A minibinder against a bacterial DUF5675 domain-containing protein

The surface this binder covered was mostly loops, with a little strand and helix at its edges. It offered both acidic and basic side chains, along with some exposed hydrophobic ones, and it belonged to a bacterial DUF5675 domain-containing protein. Every structure and binding outcome here was computed, and none came from an assay.

The target: MVKKSSNSNVIIRLVRKWQTNNSTIGEFTIDGSDIKGYMLEEKGPDTTLSGIERRIPIGTYNLVWHYGSKFKGVLKVYNNQVSQDRAILIHAGNTALQTEGCILPGSIRDKDFVGDSRKKLKEIINYVKEKGIEGAKLIITENYE

The starting binder, a helical chain of 82 residues: MDEEFFELARAFFRDVYESLPDKDRERFIRLLKKAQYEGSKEAFYELPELAKKYPKVREFMKRFGDIDDEDFARLLKEVVGQ

Predicted complex (target, then binder):
């Protein structure tokens, strides 16, 4: 069996840039690729707690594949502060009404809204599948306008 | 989605659908269709107002507002008859 080992891990960088009383939107990139867009999250402040309807803290997160009853084959985000049990996912959606802290990608941004979420999600997922998820990270920082 | 999760979504959707006054029920279904099938930004801006008025609408949106087109179409057919 010949297994191609990747020495470069997938790194998704999300920079939170716009926040309102309803949501947080940032720009994301994926290192070493042309993939970019927006990600929408719940409003602040940050929380590590489940069920609060607030965004996760800034920091570095691990990515794993999630196969649940509702979503199959999406990315789950966790680290030492935000447990896998909180089930923070990167999945398709357009507004914070559709999440309790999950991350919703899109190619179009407007106030409290991202568009083309399913297409952008598929692009992200396909890239992670191609490169391999081992060592993949999501790095969340903030630089609000 | 798993069939058991769909059965939960259907039961919840039916409860919401049947509990809404006729005018807001018609509006809810119209907005859901526009949001789901058209990606209508206007629908996504109007749904929060309906969710504020009816807690059951809010809970449906939080738990099931992100399901795919096939599952949503099935809900419409089985609950609304569309």
């Amino acid at each position: 069996m010949v297994k191609k080992s990747s020495n470069s891990n997938v790194i998704i960088r999300l920079v939170r840039k716009w926040q309102t009383n309803n949501s947080t939107i940032g720009e994301f990139t994926i290192d070493g690729s042309d993939i970019k867009g927006y990600m929408l999250e719940e409003k602040g402040p940050d929380t590590t707690l489940s069920g609060i309807e607030r965004r996760i803290p800034i920091g570095t997160y691990n990515l794993v594949w999630h196969y649940g009853s509702k979503f199959k084959g999406v990315l789950k985000v966790y680290n030492n502060q935000v447990s896998q049990d909180r089930a923070i996912l990167i999945h398709a959606g357009n507004t914070a009404l559709q999440t309790e802290g999950c991350i919703l990608p899109g190619s179009i941004r407007d106030k409290d809204f991202v568009g083309d979420s399913r297409k952008k999600l598929k692009e992200i997922i396909n890239y992670v599948k191609e490169k391999g998820i081992e060592g993949a990270k999501l790095i969340i920082t903030e630089n609000y306008e | 989605m798993d069939e058991e999760f769909f059965e939960l979504a259907r039961a919840f959707f039916r409860d919401v659908y049947e509990s809404l006054p006729d005018k807001d029920r018609e509006r809810f279904i119209r907005l859901l269709k526009k949001a789901q099938y058209e990606g209508s930004k206007e629908a996504f801006y109007e749904l929060p107002e309906l969710a504020k008025k009816y807690p059951k609408v809010r809970e449906f949106m939080k738990r099931f507002g992100d399901i795919d087109d096939e599952d949503f179409a099935r809900l419409l057919k089985e609950v609304v008859g569309q």

Each step made two swaps in the parent sequence, the best design up to then, and was compared with it.

1. The binder with G39Q and P48G was predicted to outbind the starting design. Its loop residue Gly39 had only grazed the target's Phe113, whereas glutamine reached over to Asn94. In the binder's third helix, glycine gave up most of proline's contact with target Leu97. The new packing may have helped, but neither swap was tested alone. Both entered the parent sequence.

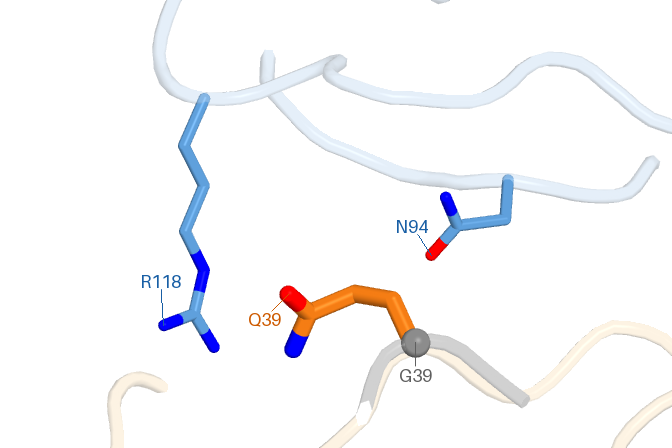
G39Q near target Asn94 and Arg118, with the old side chain gray, the new one orange and the target's residues blue. Throughout, dashed lines are the polar contacts of just the one model drawn; the text follows the consensus of the predictions, so the two can differ.

2. Next came F44Y and R63K, with predicted binding preserved. In the third helix, tyrosine kept phenylalanine's packing against target Asn94, Thr95 and Gln98 and added hydrogen bonds to Asn94 and Gln98. In the fourth, Lys63 kept a backbone hydrogen bond to target Lys70 and gained a salt bridge with Glu100. The extra bonds brought no evident benefit, and the parent sequence stood.

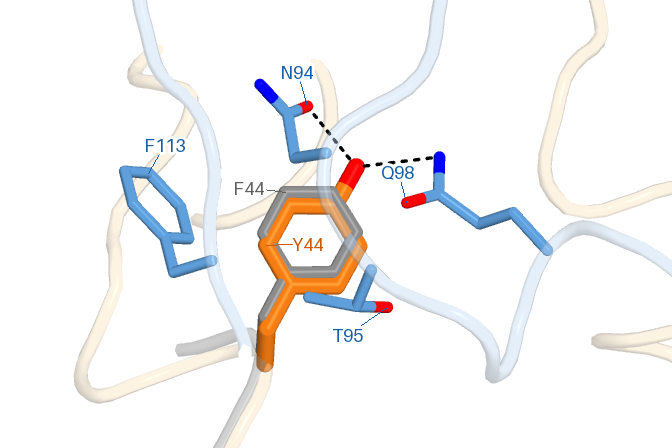
F44Y beside target Asn94, Thr95, Gln98 and Phe113.

3. R58M with D66F seemed to hurt predicted binding. The binder's fourth helix lost the salt bridge from Arg58 to target Glu53, and methionine settled against Leu97. In the following loop, phenylalanine gave up Asp66's salt bridge with target Lys70 and spread across Phe71, Ala92, Gly93, Gln98 and Arg118. That broader packing apparently did not compensate, and both swaps were dropped.

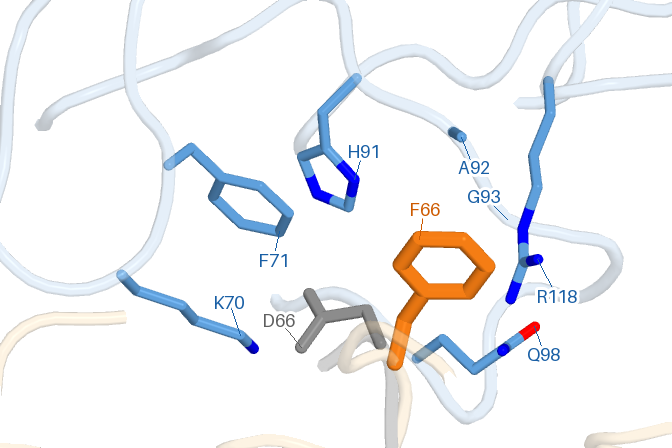
D66F among target Lys70, Phe71, His91, Ala92, Gly93, Gln98 and Arg118.

4. With G48T and R58L, the modelled hold on the target was looser. Threonine, like glycine, only brushed target Leu97. Leucine did no more than that, and it could not replace arginine's salt bridge to Glu53. This lost charge pair, shared with the previous step, was the likelier cause. Neither swap was kept.

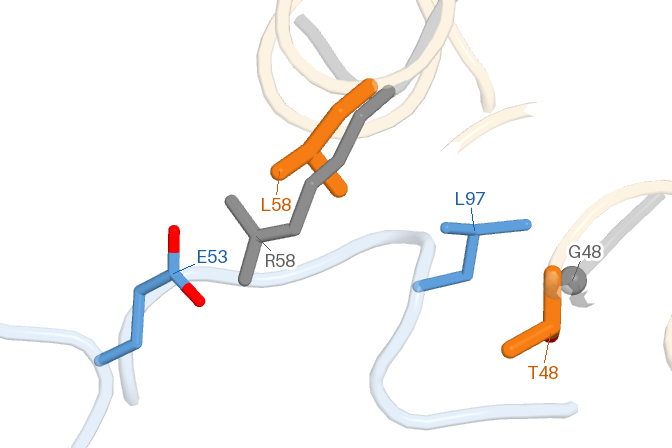
R58L and G48T near target Glu53 and Leu97.

5. The binder with F44H and K62M was predicted to fall far short of the parent sequence. From the fourth helix, Lys62 had formed salt bridges with target Glu42 and Glu53 and hydrogen bonds to the backbone of Ala96 and Thr99. Methionine still packed there but, with no charged tip, lost those bonds. His44 hydrogen-bonded to target Asn94 but left Gln98. I suspected the lysine, though the pair was discarded without being separated.

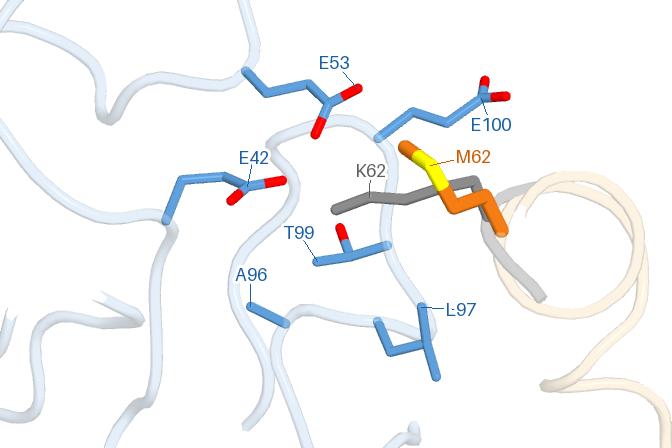
K62M among target Glu42, Glu53, Ala96, Leu97, Thr99 and Glu100.

6. D2Q and K41M weakened predicted binding. Near the binder's N-terminus, glutamine stayed against target Ser69 but lost Asp2's salt bridge to Lys72. In the third helix, methionine kept Lys41's packing on target Asp110 and Phe113 but lost the salt bridge to Asp110. Either missing charge could have mattered, and the parent sequence stayed.

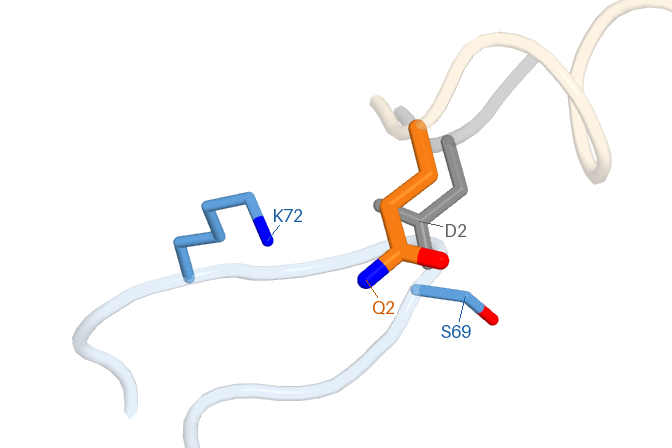
D2Q beside target Ser69 and Lys72.

7. D2S with G48Y looked binding-neutral in the prediction. Ser2 kept only the backbone hydrogen bond to target Ser69, while Tyr48 reached well beyond glycine to pack on target Asn22, Thr95 and Leu97. Either the salt bridge to Lys72 was dispensable or the tyrosine offset its loss. The pair was not carried forward.

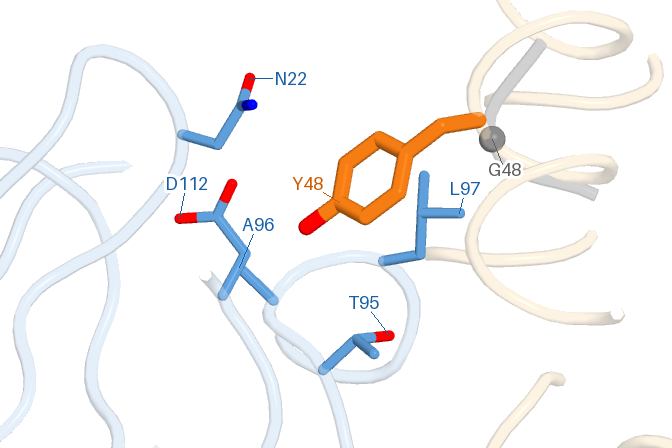
G48Y near target Asn22, Thr95, Ala96, Leu97 and Asp112.

8. Pairing D2Q with R58D gave a looser predicted hold. Gln2 again lacked the salt bridge to target Lys72. Asp58 put a negative charge beside target Glu53, turning an attraction into a likely repulsion. Methionine, leucine and aspartate had now all appeared in weaker designs, suggesting that this position favored a positive charge. The parent sequence was unchanged.

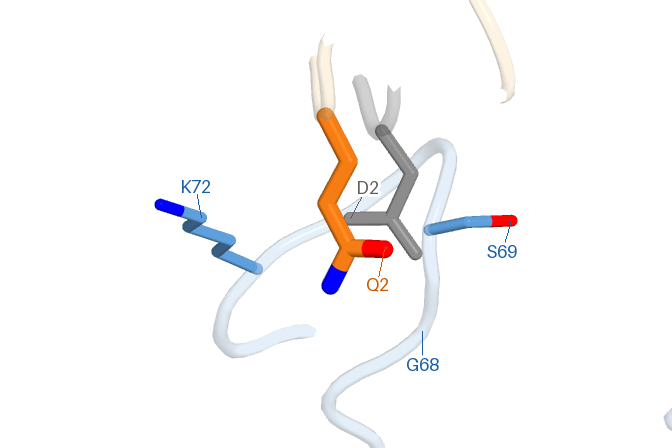
D2Q near target Gly68, Ser69 and Lys72.

9. The binder with D2Y and K41V was predicted to underperform by a wide margin. Tyr2 lost both the Ser69 hydrogen bond and the Lys72 salt bridge, and the binder's Met1 came off target Lys70. The short Val41 still met target Phe113 but no longer reached Asp110. Two separate patches had frayed, which may explain the size of the drop. Both swaps were set aside.

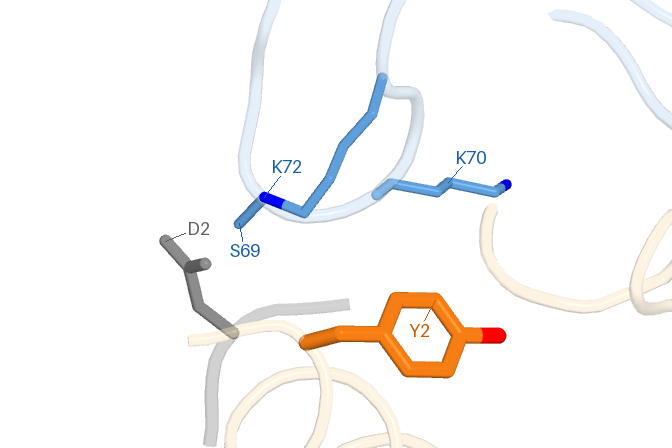
D2Y beside target Ser69, Lys70 and Lys72.

10. The consequence of Y45V and G65T was weakened binding in the model. From the third helix, Tyr45 had hydrogen-bonded to the backbone of target Lys111, while valine made no lasting contact. Thr65 hydrogen-bonded to target Gln98, as glycine had, and also to Lys70, while its neighbor Asp66 moved off Lys70 and His91. The lost tyrosine bond was one plausible cause, and neither swap was retained.

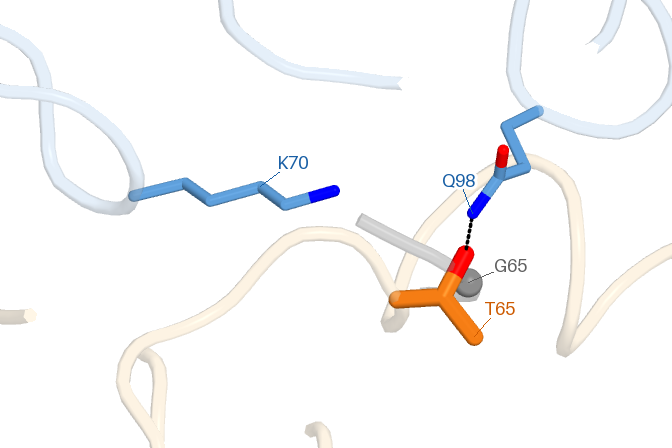
G65T with target Lys70 and Gln98.

11. K41E with M61F appeared to hurt predicted binding badly. Glu41 still packed on target Asp110 and Phe113, but now set acid against acid. In the fourth helix, Phe61 lay on target Leu97 just as methionine had. That pointed toward the charge reversal, consistent with the earlier losses at position 41. We stayed with the parent sequence.

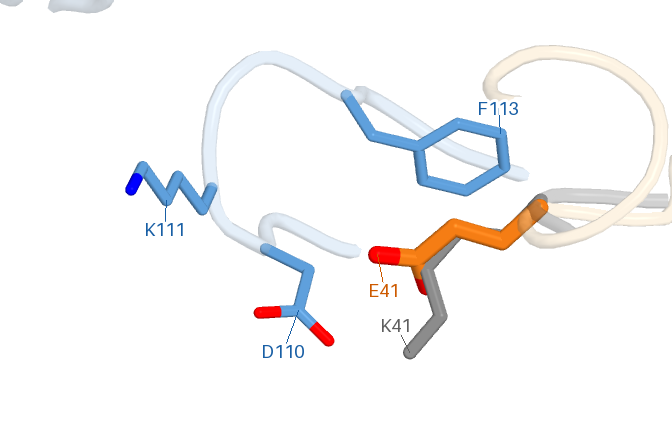
K41E beside target Asp110, Lys111 and Phe113.

12. With K62R and R63V, the computed hold was far looser. Arg62 kept the positive charge but paired with target Glu100, abandoning lysine's bonds to Glu42, Glu53, Ala96 and Thr99. Val63 preserved the backbone hydrogen bond to target Lys70. Charge alone seemed insufficient at 62, perhaps because arginine's broad tip could not sit where lysine's compact one had. Both were dropped.

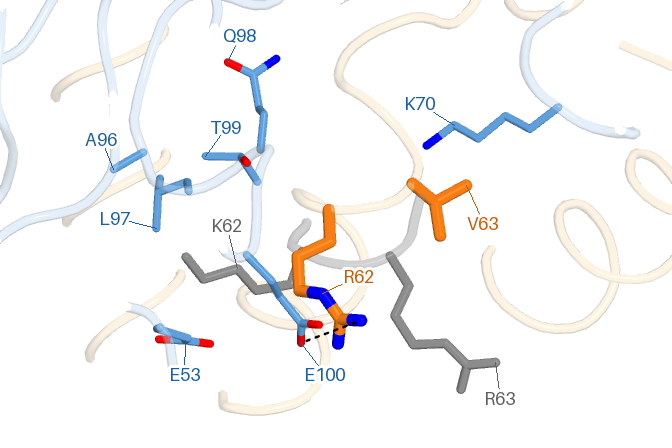
K62R and R63V with target Glu53, Lys70 and the stretch from Ala96 to Glu100.

13. The binder with F5E and D66A was predicted to outbind the parent sequence. In the first helix, glutamate kept phenylalanine's packing on target Ser69 and Lys70 and added a hydrogen bond to Ser69. Ala66 touched only target Phe71, giving up His91 and the Lys70 salt bridge. An acid may have suited the lysine-bearing loop, or alanine may have avoided the cost of burying a charge. The credit could not be divided, and both joined the parent sequence.

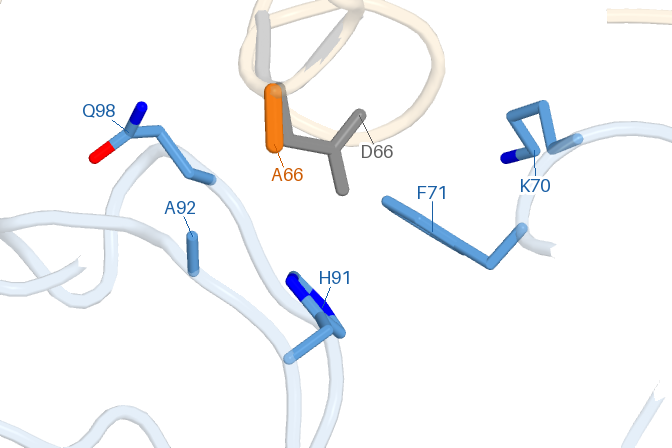
D66A near target Lys70, Phe71, His91, Ala92 and Gln98.

14. K62I and F64R greatly weakened predicted binding, and the model could not place the binder reliably. Lys62 had been bonded to target Glu42, Ala96 and Thr99, which isoleucine's side chain could not reproduce. Phe64, in the same helix, had rested on target Lys70, where arginine might have met repulsion. These remained inferences from the old contacts, and the pair was rejected.

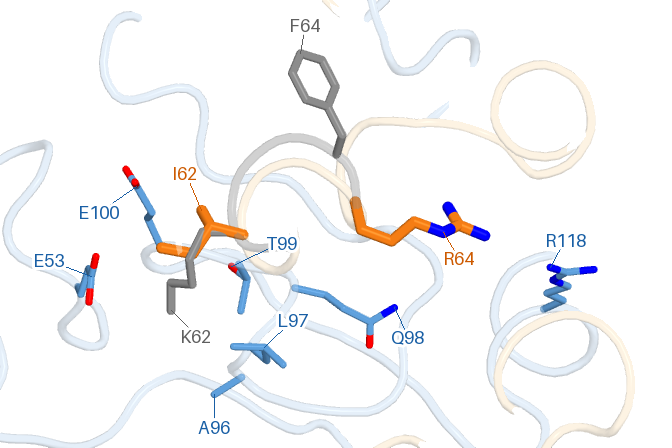
K62I and F64R, laid onto the parent's pose, near target Glu53, Ala96 to Glu100, and Arg118.

15. F6Y with Y45R seemed very damaging to predicted binding. Position 6, in the first helix, had no stable target contact before or after. Arg45 lost tyrosine's hydrogen bond to the target's Lys111 backbone and found no replacement. The binder shifted, its Met1 and Asp2 leaving target Lys70 and Ser69. One lost bond hardly explained so large a change. Neither swap was adopted.

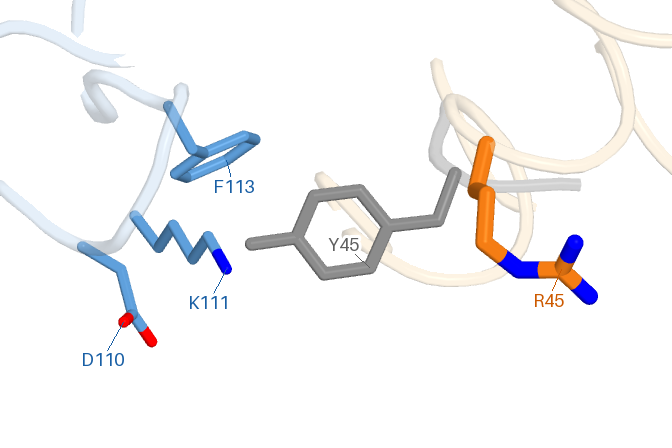
Y45R near target Asp110, Lys111 and Phe113.

16. F44K and D69H left the predicted hold far looser, with no trustworthy bound arrangement. Lysine removed the ring that had covered target Asn94, Thr95 and Gln98. In the binder's fifth helix, histidine removed the acid that had paired with target Arg118. Either loss could have been responsible, and the parent sequence stood.

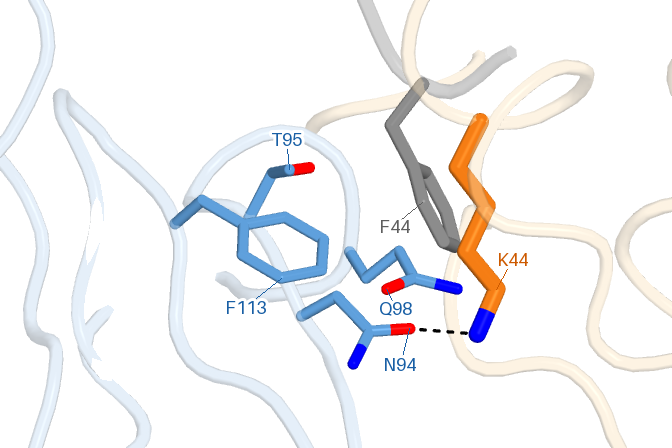
F44K with target Asn94, Thr95, Gln98 and Phe113.

The best design overall came from step 13 and carried F5E, G39Q, P48G and D66A. Its interface was modelled with confidence, and it was predicted to bind far better than the start.

Its sequence: MDEEEFELARAFFRDVYESLPDKDRERFIRLLKKAQYEQSKEAFYELGELAKKYPKVREFMKRFGAIDDEDFARLLKEVVGQ

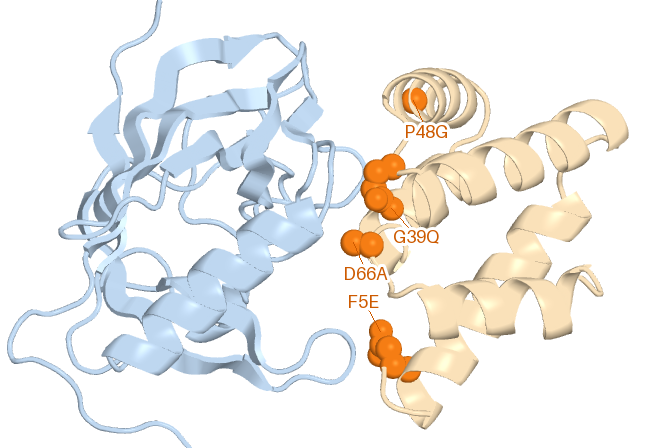
The final complex, with the target pale blue, the binder pale orange and side chains that differ from the start as orange spheres.

So what did this target want? With the caution that swaps always came in pairs, the predictions favored lysine specifically at binder position 62, reaching target Glu42 and the backbone of Ala96 and Thr99. They favored Lys41 against target Asp110 and Arg58 against Glu53. They also preferred phenylalanine or tyrosine at 44, over target Asn94, Thr95 and Gln98, and tyrosine at 45 to reach the Lys111 backbone.

Around that core, the best design had binder Asp2 and Glu5 along the target's Ser69 to Lys72 loop, Gln39 on Asn94, Met61 on Leu97, a small Ala66 on Phe71, and Asp69 opposite Arg118. Position 48 tolerated both glycine and tyrosine. The predictions argued against replacing Lys62 even with arginine, putting acids opposite target Asp110 or Glu53, and trading the binder's positive charges at 41, 58 and 62 for hydrophobic side chains.